Picture a phenylalanine on a strand, its ring forming part of a greasy patch with an isoleucine and a tyrosine, while acidic residues crowd the ground around it. That ring is the landmark of the site we were aiming at. It belongs to a DUF5666 domain-containing protein from Thermodesulfobacteriota, and the binder was a nanobody, a single antibody domain that reaches its target mostly through three loops, CDR1, CDR2 and CDR3. Every structure here was computed, and so was every effect on binding; nothing was measured.

The target, shown first: MTGLFFLAALCALCPGGRPAWASGDDIRPIRTGVSVSGVVQDDYTEGLLLAADDGTVYLVITPEEVTLEEEEAFHSKNRGTRVTFMGDVYQDEEGSLSLFVKSLP

The nanobody we started from: QVQLQESGGGLVQSGGSLRLSCAASRNFLRPYSFGWYRQAPGNQRELVASIRGYALINYVDSVKGRFTISRDIAENTVYLQMNSLNPEDTAVYYCKGLFPEDGKLKKYWGKGTQVTVSS

This is the structural model for those sequences.
Amino acid sequence: MTGLFFLAALCALCPGGRPAWASGDDIRPIRTGVSVSGVVQDDYTEGLLLAADDGTVYLVITPEEVTLEEEEAFHSKNRGTRVTFMGDVYQDEEGSLSLFVKSLP
Amino acid sequence: QVQLQESGGGLVQSGGSLRLSCAASRNFLRPYSFGWYRQAPGNQRELVASIRGYALINYVDSVKGRFTISRDIAENTVYLQMNSLNPEDTAVYYCKGLFPEDGKLKKYWGKGTQVTVSS
């Protein structure tokens, strides 16, 4: 039975039908370990946004150990100022960019 | 580990409304990304609406003005309000979420909820 089950596993490489209760799928970042500098946006109602020097706007995603209170405090302190983040860049199917940081600078 | 659970699907007549919910099993008060997707029989899964962060919202053209995505951060829940439904909206609707885990972003899908719109 082992050889036939490989065919079923190969069909699982055709995503779209995978059971949702499985462990989360890794997303491949489009760039890793980059420095991104820009201005932290004043408005926080949509999230922590960075307008990079090249005009790109990133949604900054903080890791699990950063609390919402800590993120809000960081935003309050840094809004409208230039900040440099270190992290990995992710892009969704819509082309929207996010910067996943290891810590707040 | 994150689990996503959709609810609120069902059978509705054309012109009717439904509200879908997607509850996450873990606290995600930070601005992660969520999306609603749908798949009709014989078709590929397609994006319907997405929300990034707290309120960065996008809709596919066919649902603009009829569907509204929202989130309740305190309840760890994302909603899709579907108004003015028509039979072409018939599909299984899935919630997708992105969450940090083990120093990476990971993608999770819900199990899906059936929406059927009769003429």

Numbering simply runs along each chain. The landmark is the target's F100, with I61 and Y90 beside it. In the starting model, the binder's L105, in CDR3, packed on all three. Nearby, CDR3 lysines faced the target's D25, D26 and E93. CDR2 lay along another stretch, from Y44 to G47 and across to L59 and S98. Each candidate below was built on the best design so far, which I'll call the parent.

We began in CDR2, with the mutation R52->I. The R52->I variant would presumably show weaker predicted binding than the parent. The binder's arginine had packed on the target's L59 and S96 and hydrogen-bonded to S98 and to the backbone of L97. Isoleucine kept only the L59 contact. A likely reason is that a purely greasy side chain can't replace arginine's hydrogen bonds on this polar edge. The parent stayed as it was.

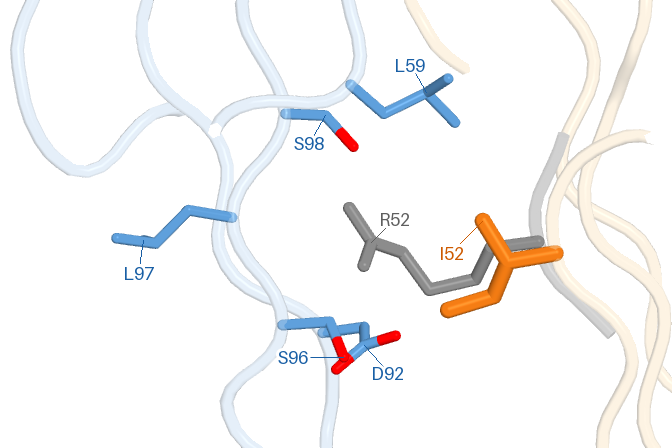
Close-up of R52->I, with the old side chain in gray, the new one in orange and the target's L59, D92, S96, L97 and S98 in blue. In every panel, a dashed line is a polar contact in that particular model; some don't hold up in repeat predictions, and the text doesn't count them.

Next came L105->R, in CDR3. Carrying L105->R, the modelled complex with the target appeared far less stable than the parent. The leucine had sat on the target's I61, Y90 and F100, and its backbone had paired with that of I27. With arginine there, the model settled on no trustworthy arrangement, so there are no new contacts to compare. Presumably a charged side chain was a poor guest among those greasy neighbours. The parent was kept.

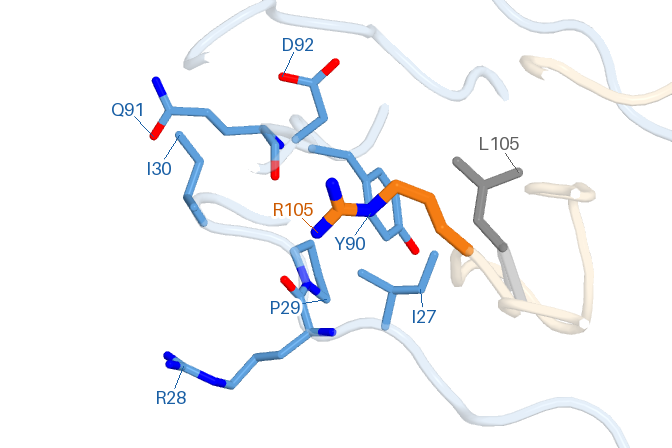
Close-up of L105->R, the variant laid onto the earlier design's pose, with the target's I27, R28, P29, I30, Y90, Q91 and D92.

Back in CDR2, the candidate was G53->H. Binder with G53->H: a far weaker predicted hit than the parent. Glycine has no side chain, and this one only skimmed the target's E46 and L59. Once histidine replaced it, the predicted placement of the binder could no longer be relied on. Our inference is size: a ring was added where there had been no side chain at all. The parent carried on unchanged.

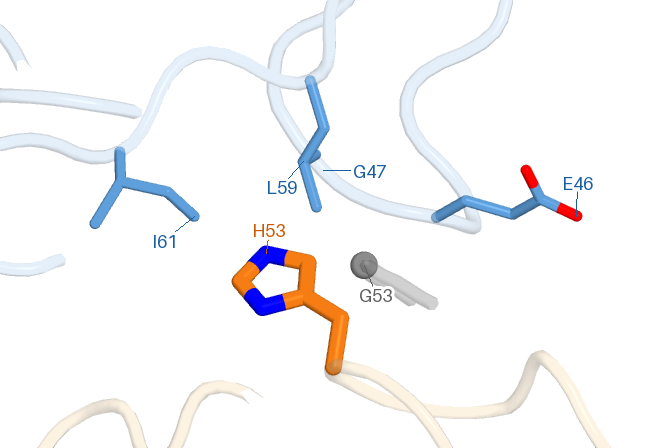
Close-up of G53->H, with the target's E46, G47, L59 and I61.

Then a CDR2 pair, R52->A/Y54->H. What R52->A/Y54->H produced, where the target is concerned, was essentially unaltered predicted binding. Alanine at 52 gave up the arginine's hydrogen bonds and was left just grazing E46 and L59. Histidine at 54 still packed on the target's Y44, E46 and G47 and kept the backbone pairing with E46, but let go of L68. The whole pose moved: the binder's Y32 now reached L59 and S98, while N58 lost its hydrogen bond to E94. Losses and gains may have cancelled, though the pair can't tell us which mutation did what. Neither was carried forward.

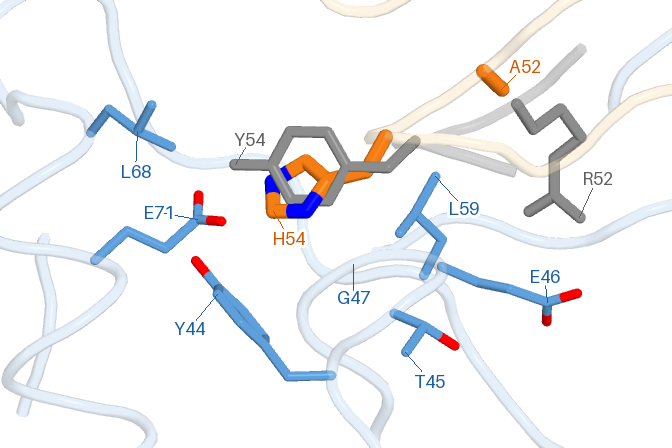
Close-up of R52->A/Y54->H, with the target's Y44, T45, E46, G47, L59, L68 and E71.

The next candidate joined CDR2 to CDR3: L56->Q/L105->Y. For the L56->Q/L105->Y variant, we'd expect binding to be weaker than the parent's. The leucine at 56 had packed on the target's E46 and L59; glutamine only brushed E46 and S96. Tyrosine at 105 held on to I27, I61 and Y90 but lost F100. The pose shifted too, and the binder's Y54 came away from E46. Perhaps the greasy contacts were simply thinner at both places, but the two mutations can't be separated. The parent stood.

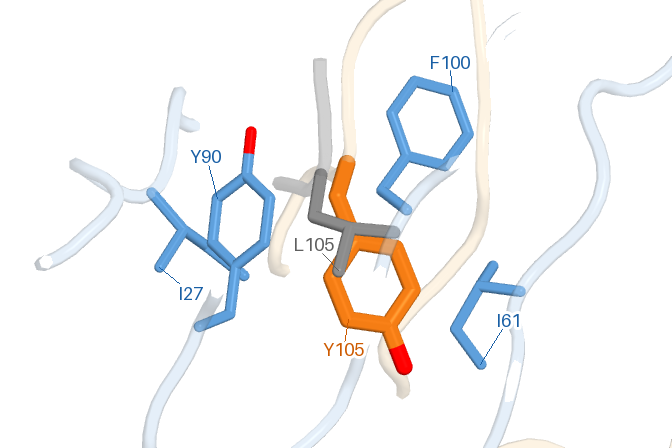
Close-up of L105->Y, with the target's I27, I61, Y90 and F100.

Position 56 came up again, this time as L56->K/G103->D. The L56->K/G103->D variant would presumably show weaker predicted binding than the parent. Lysine still packed on the target's E46 but no longer on L59. In CDR3, position 103 had scarcely met the target's F100 and K102; as aspartate, its backbone hydrogen-bonded to Y90. The pose shifted again. One plausible cost is putting a charged chain where a greasy one had been, though the aspartate may share the blame. The parent was retained.

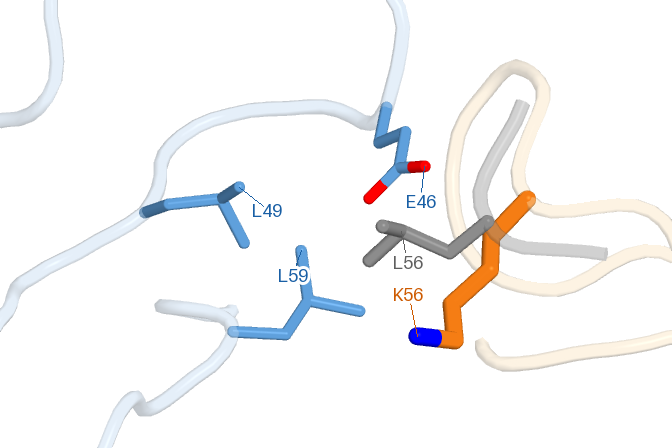
Close-up of L56->K, with the target's E46, L49 and L59.

Now Y54->H, this time alone. Carrying Y54->H, the modelled complex with the target appeared more stable than the parent. Histidine stayed on the target's Y44, E46 and G47, kept the backbone pairing with E46, and added a side-chain hydrogen bond to the backbone of Y44. It gave up L68. Around it, the binder's Y32 gained L59 and S98, while R52 lost its bond to the backbone of L97 and L105 lost F100. A smaller, more polar ring may simply suit this mixed surface better. H54 was carried forward into the new parent.

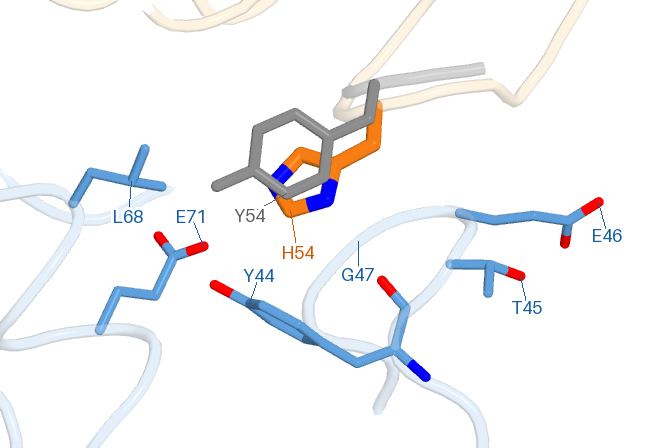
Close-up of Y54->H, with the target's Y44, T45, E46, G47, L68 and E71.

On that parent we tried L56->I/K107->A. Binder with L56->I/K107->A: a stronger predicted hit than the parent. Isoleucine, a close relative of leucine, packed on the same target residues, E46 and L59. At 107, in CDR3, the backbone pairing with the target's D25 and the packing on I27 both survived the loss of the lysine's long chain. The binder's K106 picked up D26, and A55 let go of E46. These contacts hardly explain the gain, and the pair doesn't say which mutation earned it. Both I56 and A107 joined the parent.

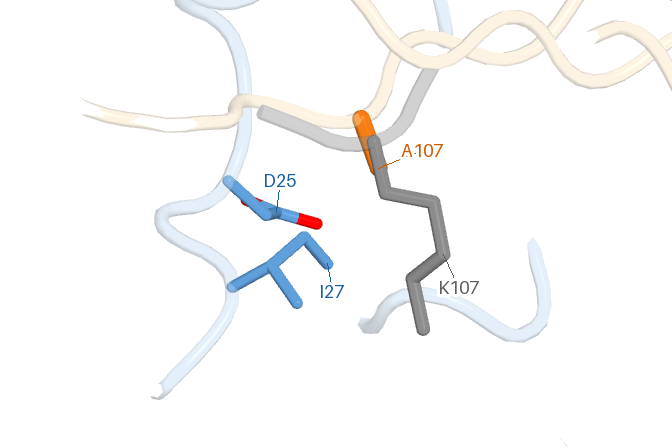
Close-up of K107->A, with the target's D25 and I27.

The following candidate was Y32->V/P100->H, pairing CDR1 with CDR3. What Y32->V/P100->H produced, where the target is concerned, was far weaker predicted binding. The parent's Y32 had packed on the target's L59, I61 and S98 and hydrogen-bonded to S98; valine kept I61 and found F100. The binder's P100 had covered I61, P63 and F100, and histidine lost the I61 part. Elsewhere L98 slipped off I27. A more polar ring in a greasy spot may have hurt, but the share belonging to each mutation is unknown. The parent was unchanged.

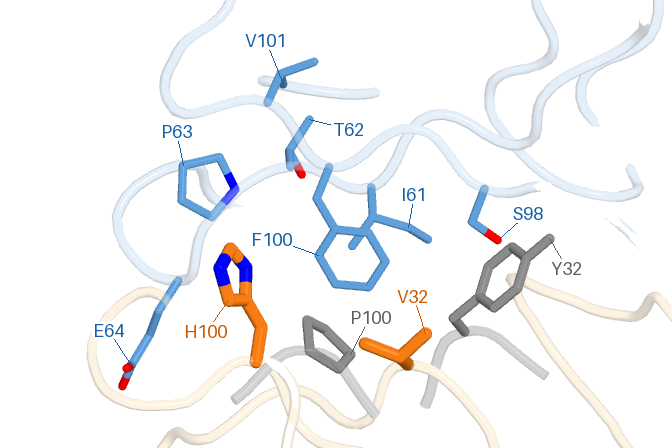
Close-up of Y32->V/P100->H, with the target's I61, T62, P63, E64, S98, F100 and V101.

Then I56->K/A107->K. For the I56->K/A107->K variant, we'd expect binding to be far weaker than the parent's. Lysine at 56 kept the target's E46 and lost L59, while lysine at 107 held the same contacts with D25 and I27 that alanine had. The binder's H54 gained a hydrogen bond to E71 and K96 a salt bridge with E93, yet R52 lost its salt bridge with D92. Swapping a greasy side chain for a charged one at 56 is a reasonable suspect, not a proven one. The parent was kept.

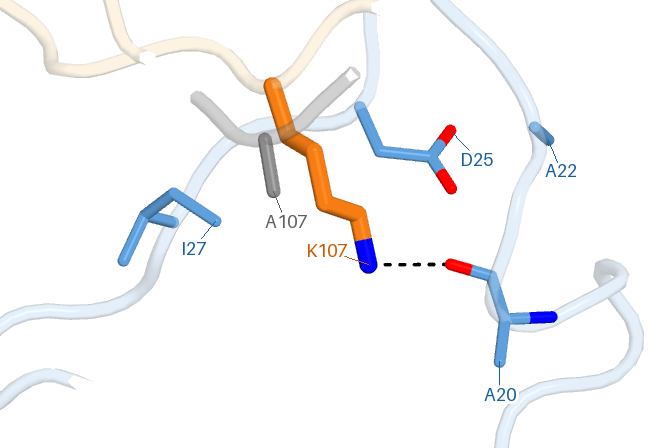
Close-up of A107->K, with the target's A20, A22, D25 and I27.

Next, G53->L/Y108->F. The G53->L/Y108->F variant would presumably show weaker predicted binding than the parent. Leucine at 53 actually gained packing on the target's Y44 and E46. Phenylalanine at 108, in CDR3, stayed on G24 but lost S23 and the hydrogen bond to the backbone of G24, as it has no hydroxyl to make one. Meanwhile the binder's Y32 swung from L59 and S98 to T62 and E71. Added bulk at 53 may have disturbed the loop, but the missing hydroxyl is an equally fair explanation. Neither mutation was kept.

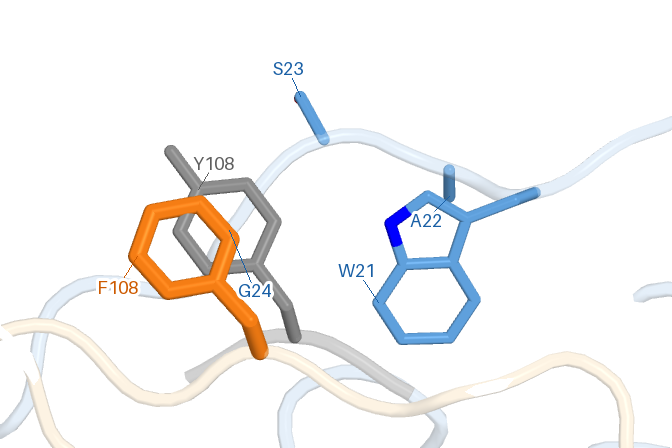
Close-up of Y108->F, with the target's W21, A22, S23 and G24.

The next pair was Y32->N/G103->K. Carrying Y32->N/G103->K, the modelled complex with the target appeared less stable than the parent. Asparagine, shorter and more polar than tyrosine, held no lasting contact with the target, so the contacts Y32 had made with L59, I61 and S98 were gone. Lysine at 103 did form a salt bridge with the target's E65 and a hydrogen bond to the backbone of K102. If the lysine helped at all, it didn't make up the difference. The parent stood.

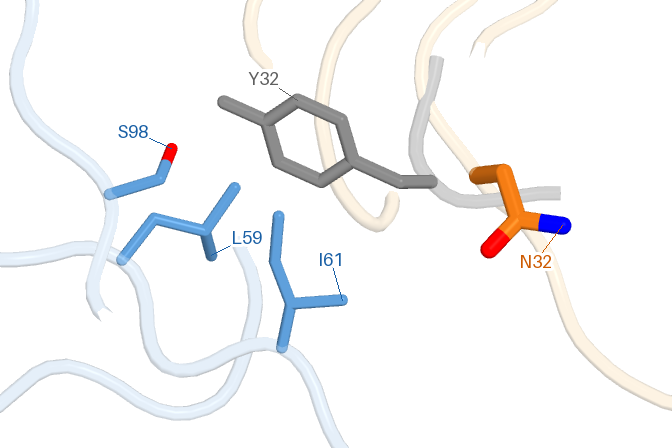
Close-up of Y32->N, with the target's L59, I61 and S98.

K104->R followed, a swap of one positive charge for another in CDR3. Binder with K104->R: a weaker predicted hit than the parent. The salt bridge with the target's D26 was there before and after. What changed lay elsewhere: the binder's Y32 left L59 and S98 for the backbone of T62, and R52 regained the backbone of L97. Arginine's larger head group may have fitted less well, but the contacts don't settle it. The lysine remained.

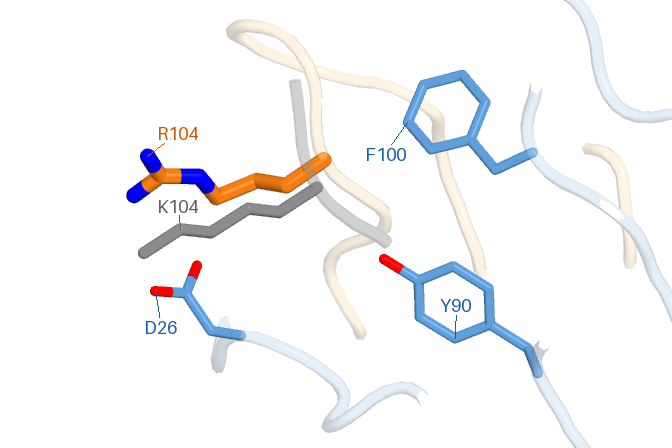
Close-up of K104->R, with the target's D26, Y90 and F100.

Then we put the original residue back at 54: H54->Y. What H54->Y produced, where the target is concerned, was weaker predicted binding. Tyrosine recovered the target's L68 and even hydrogen-bonded to E71, while keeping Y44, E46 and G47. It lost histidine's bond to the backbone of Y44, and the binder's Y32 moved off L59 and S98. So more contacts at 54 itself didn't mean a better prediction; the larger ring may have cost something at its neighbours. H54 stayed in the parent.

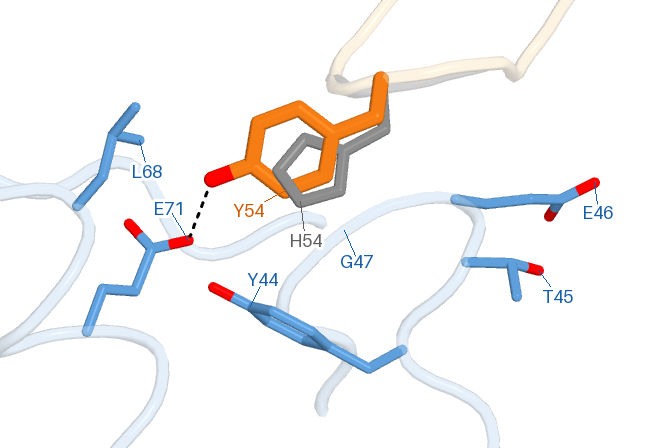
Close-up of H54->Y, with the target's Y44, T45, E46, G47, L68 and E71.

The next candidate was Y32->S/L98->I. For the Y32->S/L98->I variant, we'd expect binding to be stronger than the parent's. Serine kept only the target's I61, giving up L59 and S98. Isoleucine at 98, in CDR3, packed on I27 just as leucine had. The binder's R52 regained S96 and the backbone of L97, and L47 met E94, whereas I56 lost L59 and K106 lost D26. Perhaps a smaller residue at 32 left its neighbours freer to settle, but the two mutations weren't tested apart. S32 and I98 entered the parent.

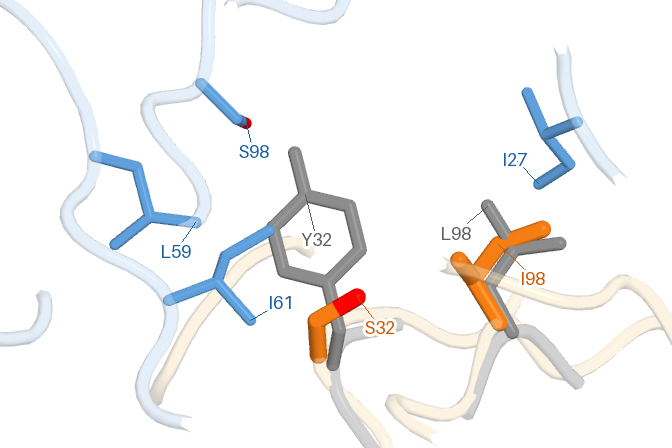
Close-up of Y32->S/L98->I, with the target's I27, L59, I61 and S98.

On this parent, tyrosine returned to 54 with a partner: H54->Y/E101->Q. The H54->Y/E101->Q variant would presumably show predicted binding on par with the parent's. Tyrosine again traded the bond to the backbone of Y44 for one to E71, and this time it didn't reach L68. At 101, in CDR3, glutamine skimmed the target's E64 much as glutamate had. Removing a negative charge near E64 might have offset a cost at 54, or tyrosine might be better tolerated now that Y32 was gone. We can't tell which. The parent was left alone.

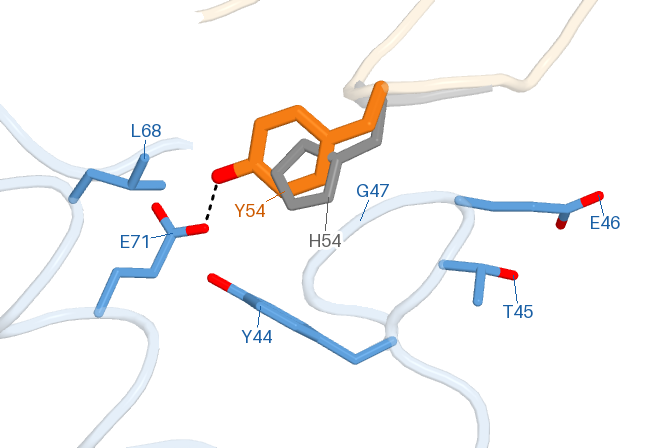
Close-up of H54->Y, with the target's Y44, T45, E46, G47, L68 and E71.

Then came S32->R/A107->Q. Carrying S32->R/A107->Q, the modelled complex with the target appeared less stable than the parent. Arginine at 32 hydrogen-bonded to the backbone of the target's T62 but dropped the packing on I61. Glutamine at 107 kept both the backbone pairing with D25 and the contact with I27. A long charged chain in place of small serine is the likelier trouble, though the glutamine isn't cleared. Neither mutation was adopted.

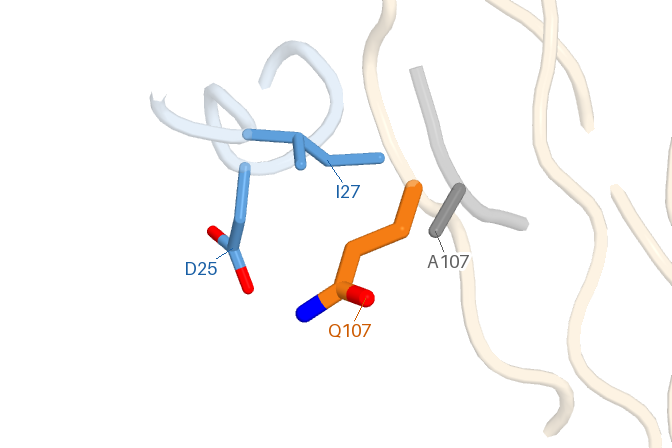
Close-up of A107->Q, with the target's D25 and I27.

That left the parent as the overall best. It differed from the start by Y32->S, Y54->H, L56->I, L98->I and K107->A, and its predicted binding was far stronger than the starting design's.

The best design: QVQLQESGGGLVQSGGSLRLSCAASRNFLRPSSFGWYRQAPGNQRELVASIRGHAIINYVDSVKGRFTISRDIAENTVYLQMNSLNPEDTAVYYCKGIFPEDGKLKAYWGKGTQVTVSS

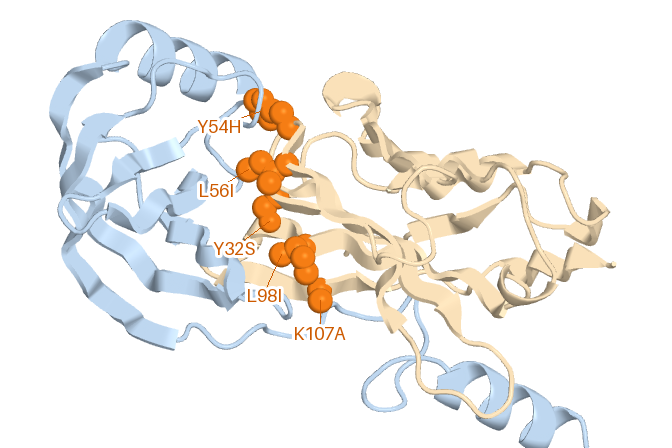
The whole final complex, target in pale blue and binder in pale orange, with the side chains that differ from the start as orange spheres.

So what did this target seem to want? The predictions favored a greasy side chain at 105, where leucine met I61, Y90 and F100. Arginine there was a large setback, and tyrosine lost ground in company with another mutation. They favored arginine at 52, where it could serve L59, S96, L97, S98 and D92 together; isoleucine alone was worse, and alanine only drew level when histidine came in at 54.

At 53 they favored glycine, since histidine fell far behind and leucine, in a pair, also lost. At 54, histidine beat tyrosine in both single swaps, yet tyrosine drew level in the later background alongside E101->Q, so that preference comes with a caveat. At 56, leucine or isoleucine looked safer than lysine or glutamine, although every test there was paired, and the winning isoleucine didn't need to touch L59.

At 32, small serine sat in the best design, while valine, asparagine and arginine each appeared in losing pairs. At 104, lysine was preferred to arginine opposite D26, even though both made the salt bridge. At 107 the backbone did the visible work, and alanine was enough. P100 and Y108 are best left alone until someone tests them singly.

The things to avoid, by these predictions, were charge in the greasy patch, bulk at 53, and the assumption that more contacts must mean better binding. Several candidates gained contacts and were still predicted to bind less well.